# Replacements in a minibinder against an archaeal PC4 domain protein

The target is an archaeal transcriptional coactivator p15 (PC4) C-terminal domain-containing protein.

Target sequence: MSKLLKSVKSGNFEATIWENEKDLEEGGIVGYQTISLRKVWRDQTGSFREQKLHLRKQDVERVCVLLRKVQEHLLLEGEEHGKNKGDEY

Starting binder: SSKYYDMSIDENVRFLRKNGVKVSIEEIIEKLKNGEPVDFSDDESIRAYVKENFGDIESEEVYEALVNLLLLLAVLVFLFFSSS

Predicted starting complex, target first:
């Protein structure tokens, strides 16, 4: 059975850390953590929709690196778009 | 630990193609947008997804690169595409 350890919300996004248990073949129990990312929005009919992405603990760092690179690109693209459009017009 | 988790999307694609895996970013994105969500927290689910969509991958290095690519693309789909 999974137990909620922590939930962090930002706007319509939520990250949830779960503590899970798995029985070892040799006996005993090991705990491990997984992460769920959740996005909610309202569709055009007014119904709430959600989307989830489930990650391993080691996936979190990779996602952070990816998102930082995306953020850097969006900042540079904003400057390039302004330069390619605004300055030339 | 895997040396491939720092690779960009393009670097993962190049590596996979060098190793005989047919990769189309556009086809993968469409599958992720339209298919069942991949559960990256469950190793069996990831293995099944890879086998169904890419066939048997014998090299662990190639497998890890493919999973990294899938993760990166799934994150982008999650962030930027609200499928119907």
């Amino acid at each position: 059975m999974s137990k909620l350890l922590k939930s962090v919300k930002s706007g319509n996004f939520e990250a949830t850390i779960w503590e899970n248990e798995k029985d070892l073949e040799e006996g005993g129990i090991v705990g491990y953590q997984t992460i769920s990312l959740r996005k909610v929005w309202r569709d055009q009919t007014g119904s709430f929709r959600e989307q989830k992405l489930h990650l391993r603990k080691q996936d979190v760092e990779r996602v952070c690196v990816l998102l930082r690179k995306v953020q850097e690109h969006l900042l540079l693209e904003g400057e390039e778009h302004g330069k390619n459009k605004g300055d030339e017009y | 630990s895997s040396k491939y988790y720092d690779m960009s999307i393009d670097e993962n694609v190049r590596f996979l193609r060098k190793n005989g895996v047919k990769v189309s970013i556009e086809e993968i994105i469409e599958k992720l947008k339209n298919g069942e969500p991949v559960d990256f927290s469950d190793d069996e689910s990831i293995r099944a997804y890879v086998k169904e969509n890419f066939g048997d991958i014998e090299s662990e290095e190639v497998y890890e690169a493919l999973v990294n690519l899938l993760l990166l693309l799934a994150v982008l789909v999650f962030l930027f595409f609200s499928s119907s």

All structures and effects on binding are computed, not measured, with each verdict reflecting how a model judges the predicted interface.

## Mutant 1

Problem: What does F78→I, in the binder's fourth helix, do to the starting design?

Solution: It is predicted to impair binding and is discarded. Binder F78 lies against target strand residues F13, L37, R38, K39, Q51, K52 and L53, with a backbone hydrogen bond to K39. The mutant cannot be placed reliably, which suggests that a short, branched side chain cannot cover this broad patch as the ring does.

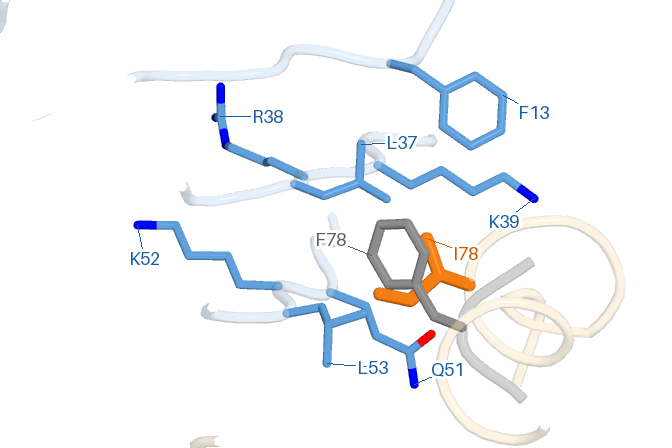
F78→I beside target F13, K39 and L53, with the old side chain gray, the new one orange and target residues blue. Throughout, dashed lines are the polar contacts of just the one model drawn; the text counts only contacts that most of the models share.

## Mutant 2

Problem: How does L76→G/L79→I, in the same helix, fare?

Solution: The pair ranks worse, so the starting design stays. Binder L76 touches target L66, and binder L79 meets target F13 and L67; the mutant's contacts are uncertain. Glycine removes a side chain and tends to loosen helices, while isoleucine changes the packing shape. Either could be responsible.

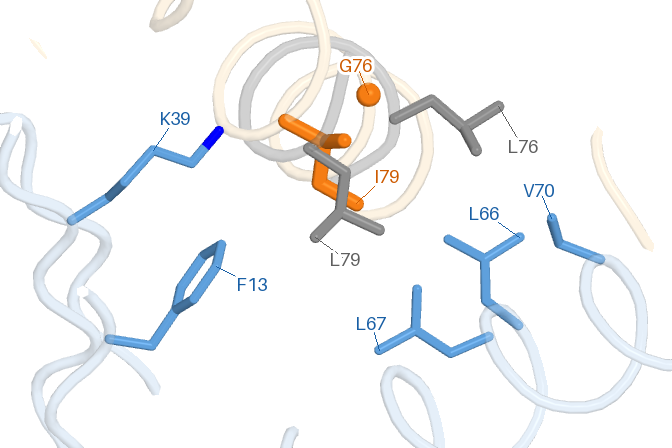
L76→G/L79→I near target F13, L66, L67 and V70.

## Mutant 3

Problem: What follows from L76→F/F78→P/F81→E, spanning the fourth helix and the binder's tail?

Solution: The set is predicted to be strongly deleterious and is dropped. Originally, binder L76 meets target L66, binder F78 covers the strand patch, and binder F81 grazes target K39 and Q51. No dependable pose emerges afterward. Proline, which removes the ring and disrupts helices, is a plausible culprit, though it is not tested alone.

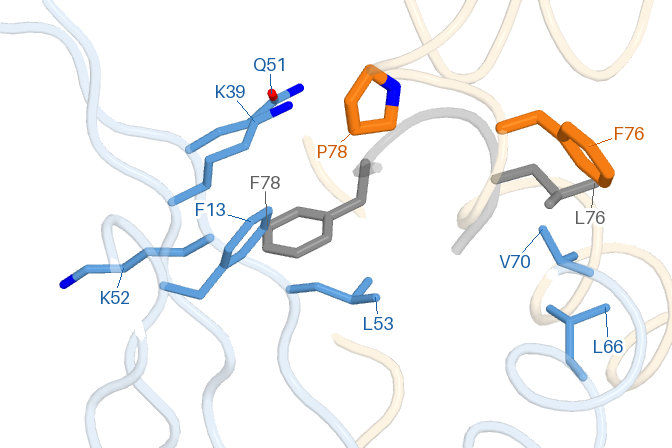
F78→P and L76→F, overlaid on the earlier pose, near target F13, K39, L53 and L66.

## Mutant 4

Problem: Does S84→Y, at the binder's last residue, make a difference?

Solution: It is predicted to be neutral and is not kept. The serine brushes target R49, whereas the tyrosine brushes target W41. Elsewhere, binder L71 gains target V63 and binder L79 loses target L67. The new ring probably buries too little surface to matter.

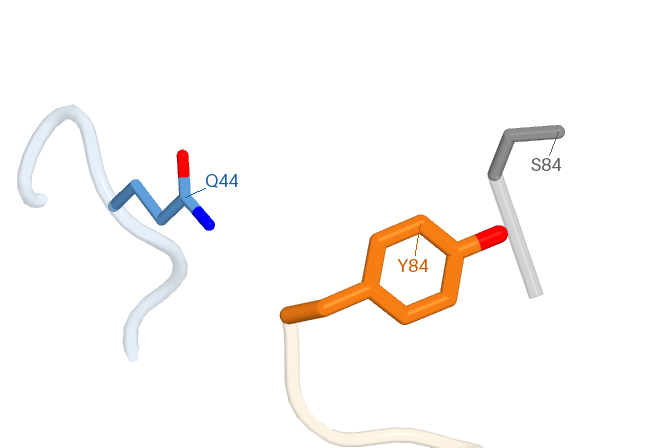
S84→Y near target Q44, with the old binder overlaid on the new pose.

## Mutant 5

Problem: What is the effect of S82→N in the binder's tail?

Solution: This replacement is predicted to improve binding, and the mutant becomes the running best. Like serine, asparagine hydrogen-bonds to target K39 and rests against target W41. The addition is a backbone hydrogen bond from binder S83 to target Q51, so the longer polar side chain may settle the tail more snugly against the strands.

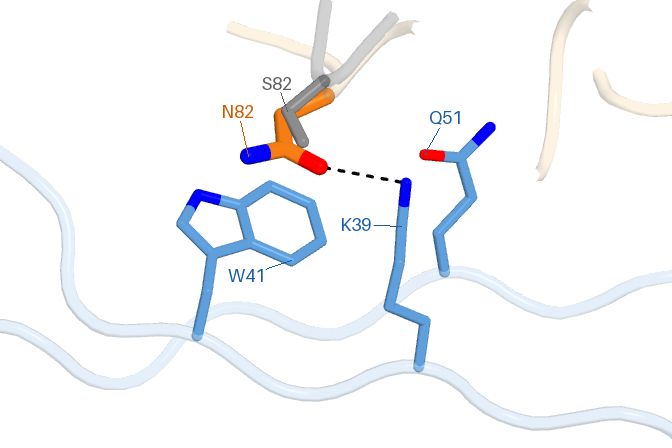
S82→N with target K39, W41 and Q51.

## Mutant 6

Problem: How does F40→V/F78→I, in a binder loop and the fourth helix, compare with the running best?

Solution: It ranks far worse and is rejected. Binder F40 ordinarily lies on target L53 and pairs its backbone with target H54, while binder F78 covers the neighboring patch. Without both rings, the binder has no reliable placement. F78→I was already unfavorable alone, and F40→V may compound the loss.

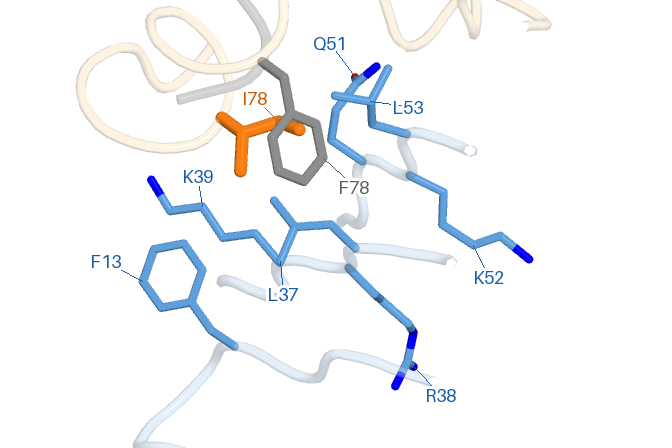
F78→I amid target F13, L37, K39 and L53.

## Mutant 7

Problem: What happens with Y5→F/F78→M, in the binder's first and fourth helices?

Solution: The combination is expected to hurt, leaving the running best unchanged. Binder Y5 hydrogen-bonds to target E61 and touches target R62; phenylalanine, lacking the hydroxyl, holds neither contact. Binder M78 keeps most of the ring's partners but misses target F13. Backbone hydrogen bonds appear at binder S41 and L79 and vanish at F81 and S83, and binder V75 leaves target L53. Either replacement could account for the decline.

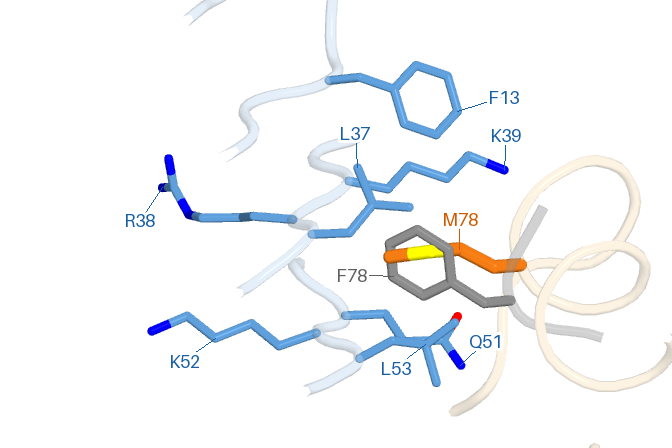
F78→M among target F13, K39, Q51 and L53.

## Mutant 8

Problem: How does Y4→F/L72→D, also in the first and fourth helices, rank?

Solution: It ranks better, and both replacements are carried forward. Binder position 4 has no stable target contact before or after. Binder D72 retains leucine's contact with target L66 and adds a salt bridge to target R62. Binder S41 also gains backbone pairing with target H54 and packing against target L55. Matching the arginine's positive charge is the likeliest explanation, although the two replacements are not separated.

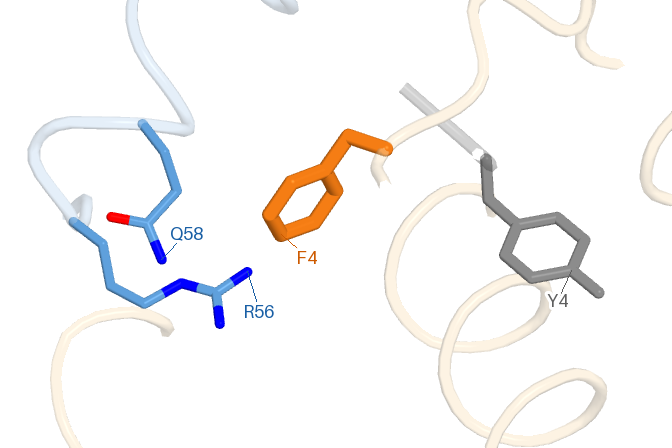
Y4→F with target R56 and Q58.

## Mutant 9

Problem: What comes of S8→I/F81→Y/S83→P, in the binder's first helix and tail?

Solution: The trio is computed to be favorable and gives the new running best. Binder I8 reaches target V70, where serine had no lasting contact. Binder Y81 preserves the backbone hydrogen bond to target K39. Binder P83 trades a backbone hydrogen bond with target Q51 for packing against target W41 and Q51. Added nonpolar contact and a stiffer tail may both contribute, but no single replacement can be credited.

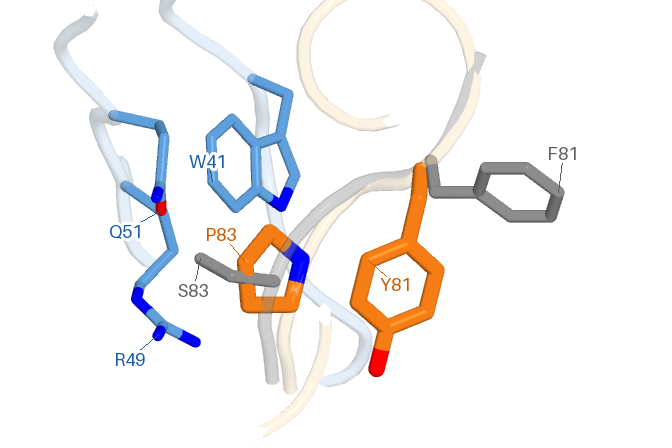
S83→P and F81→Y beside target W41, R49 and Q51.

## Mutant 10

Problem: What does F40→Q/N68→Y/N82→W do, across the binder's loop, fourth helix and tail?

Solution: It is predicted to be deleterious and is set aside. Binder Q40 keeps the backbone pairing with target H54 but loses target L53, while binder Y68 still touches target R62. Binder W82 spreads over target N12, F13, K39 and W41, giving up the hydrogen bond to K39. The tail gains other contacts, but binder S41 and S84 lose backbone hydrogen bonds. The extra bulk apparently fails to repay these losses.

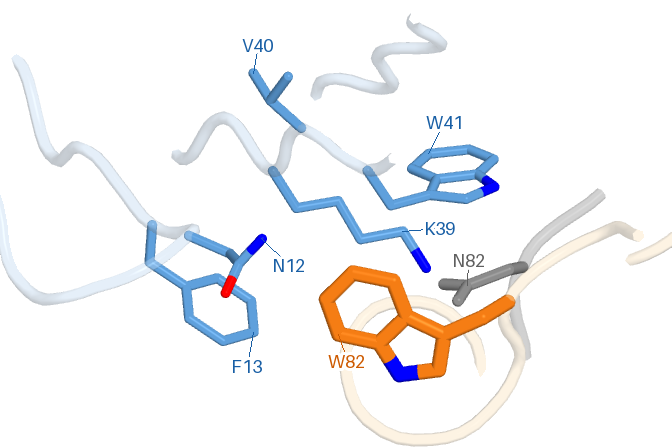
N82→W near target N12, F13, K39 and W41.

## Mutant 11

Problem: How does E26→D/S84→Q, in the binder's second helix and tail, fare?

Solution: The ranking is about the same, so neither is kept. Binder position 26 has no stable target contact with either acid. At binder position 84, both residues make a backbone hydrogen bond to target R49, which probably depends little on the binder's side chain.

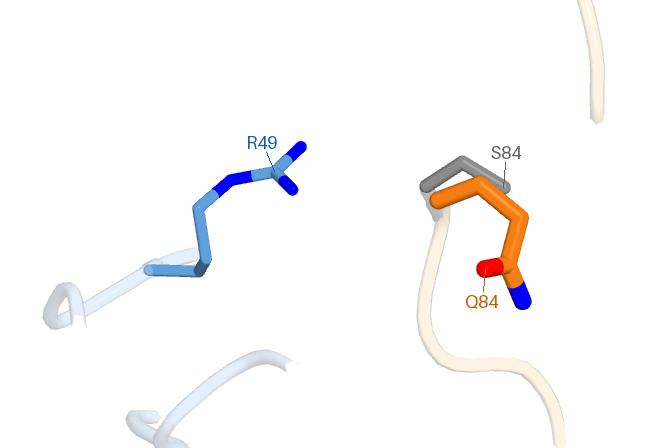
S84→Q beside target R49.

## Mutant 12

Problem: What is the effect of N68→H in the binder's fourth helix?

Solution: It is expected neither to help nor to hurt, and asparagine stays. Histidine maintains the packing against target R62 and adds a hydrogen bond to it, while binder I8 gains target K69. The contacts do not explain why these additions bring no benefit.

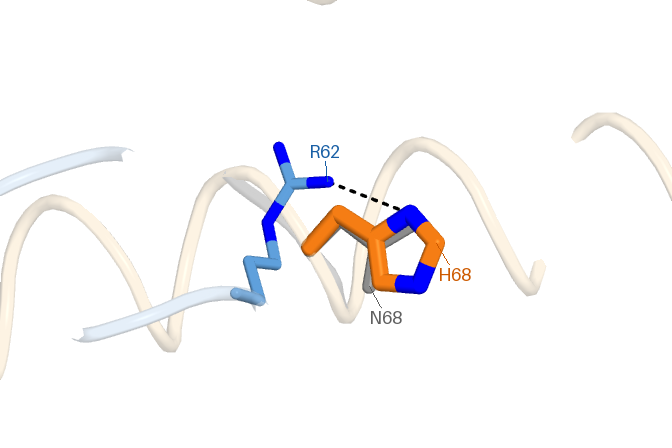
N68→H beside target R62.

## Mutant 13

Problem: Does K22→P, in a binder loop, change the prediction?

Solution: The replacement is computed to be neutral and is not adopted. Neither residue holds a contact with the target, and the loop seems to tolerate proline's restricted backbone.

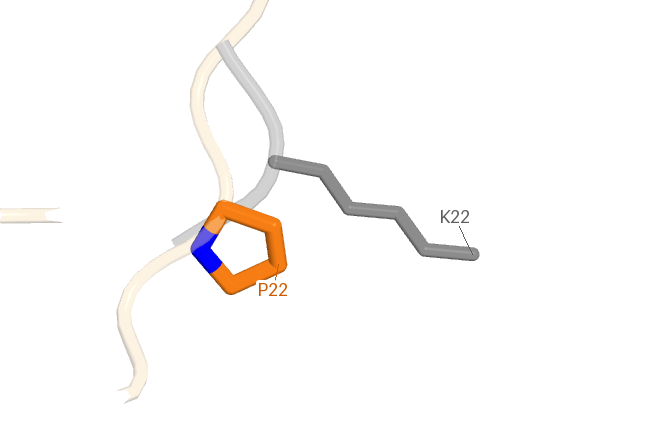
K22→P, with no target residue near enough to draw.

## Mutant 14

Problem: What follows from K31→L/L70→I/S84→Q, in the binder's second helix, fourth helix and tail?

Solution: Predicted binding hardly moves, and the running best stands. Binder positions 31 and 70 remain off the interface, and Q84 keeps the bond to target R49. Binder I46 gains packing with target R56 and binder N68 a hydrogen bond to target R62, perhaps offset by lost backbone pairing between binder F40 and target H54.

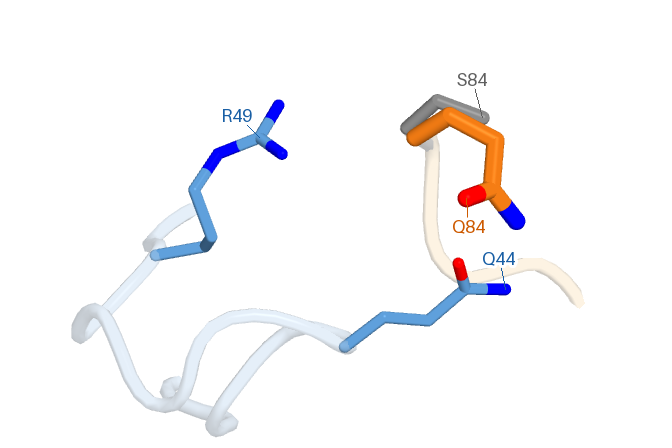
S84→Q near target Q44 and R49.

## Mutant 15

Problem: What does the tail replacement S84→Q do alone?

Solution: It is predicted to be neutral, so serine remains. The backbone hydrogen bond to target R49 persists, and the longer side chain finds no new partner.

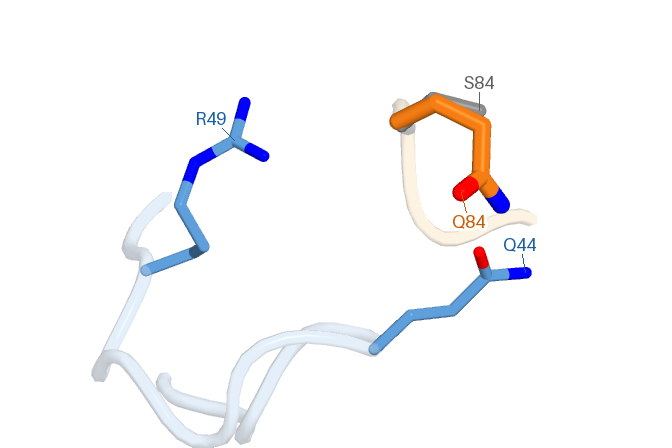
S84→Q with target Q44 and R49.

## Mutant 16

Problem: How does N12→P/L70→I/S84→Q, in the binder's first helix, fourth helix and tail, compare?

Solution: It ranks about level with the running best and is not retained. Binder position 12 loses a glancing contact with target R62, binder I70 stays off the interface, and binder Q84 holds target R49. Binder M7 gains target K69. Proline may be tolerated because this position contributes little to the interface.

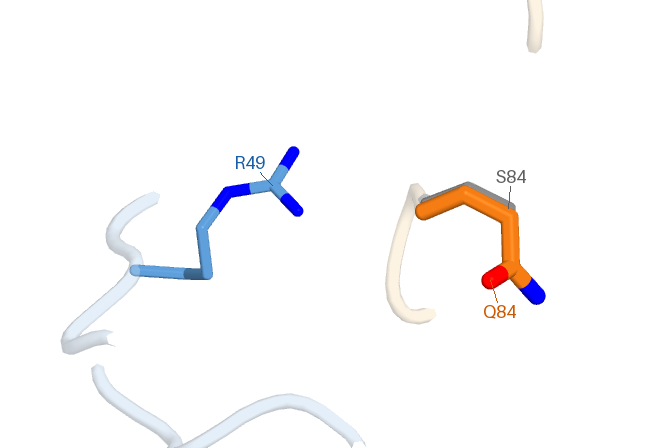
S84→Q next to target R49.

## Mutant 17

Problem: What happens with I29→A/S45→A/S84→Q, in the binder's second helix, third helix and tail?

Solution: No clear change in binding is predicted, and the set is left behind. Binder positions 29 and 45 lack stable target contacts before and after, and the bond from binder position 84 to target R49 survives, consistent with an undisturbed interface.

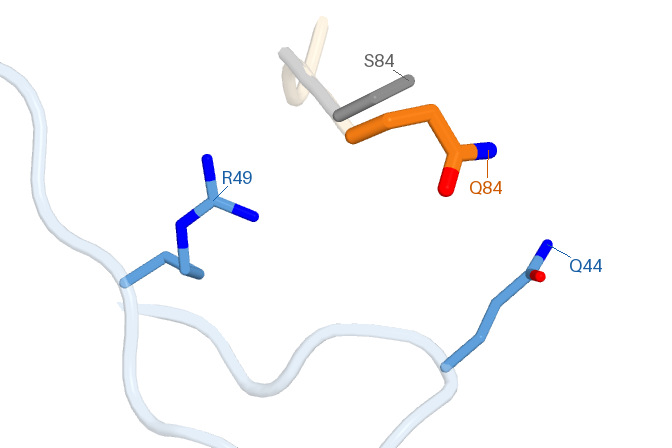
S84→Q alongside target Q44 and R49.

## What the target wants from a binder

The overall best is mutant 9, which carries Y4→F/S8→I/L72→D/F81→Y/S82→N/S83→P. It ranks far better than the start, and its interface is predicted with confidence.

Final binder: SSKFYDMIIDENVRFLRKNGVKVSIEEIIEKLKNGEPVDFSDDESIRAYVKENFGDIESEEVYEALVNLLLDLAVLVFLFYNPS

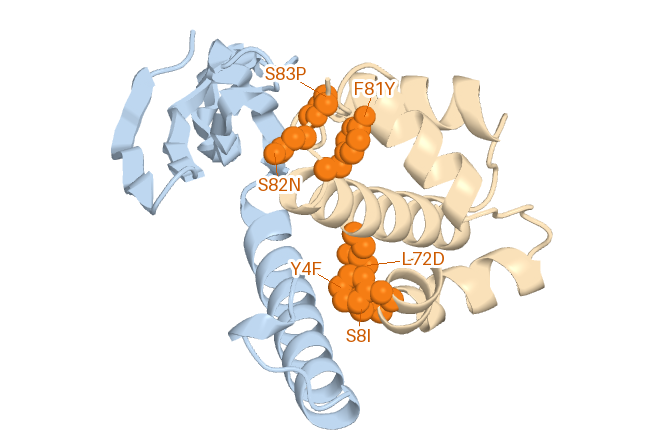
The final complex, with the target pale blue, the binder pale orange and side chains that differ from the start as orange spheres.

The predictions favor a largely nonpolar face on the binder's fourth helix. Phenylalanine at 78 covers the target's strands around F13, K39 and L53, while binder L71, V75, L76, L79 and F80 together meet target helix residues V63, L66, L67 and V70. In the final model, binder F4, M7 and I8 extend this packing over target V70 and H73. An acidic residue at binder position 72 appears to suit target R62.

Along the strands, the favored design pairs the backbone of binder F40 and S41 with target H54 and sets the F40 ring against target L53. In the tail, asparagine at 82, hydrogen-bonded to target K39, is the only replacement predicted to help on its own. Proline at binder position 83, against target W41, belongs to a favorable combination.

The predictions argue against replacing binder F78 and, less directly, against glycine or proline on the fourth helix's contact face, losing the ring at 40, losing the hydroxyl at 5, or placing tryptophan at 82. The replacements tried at binder position 84, and those in the second and third helices, offer no predicted gain.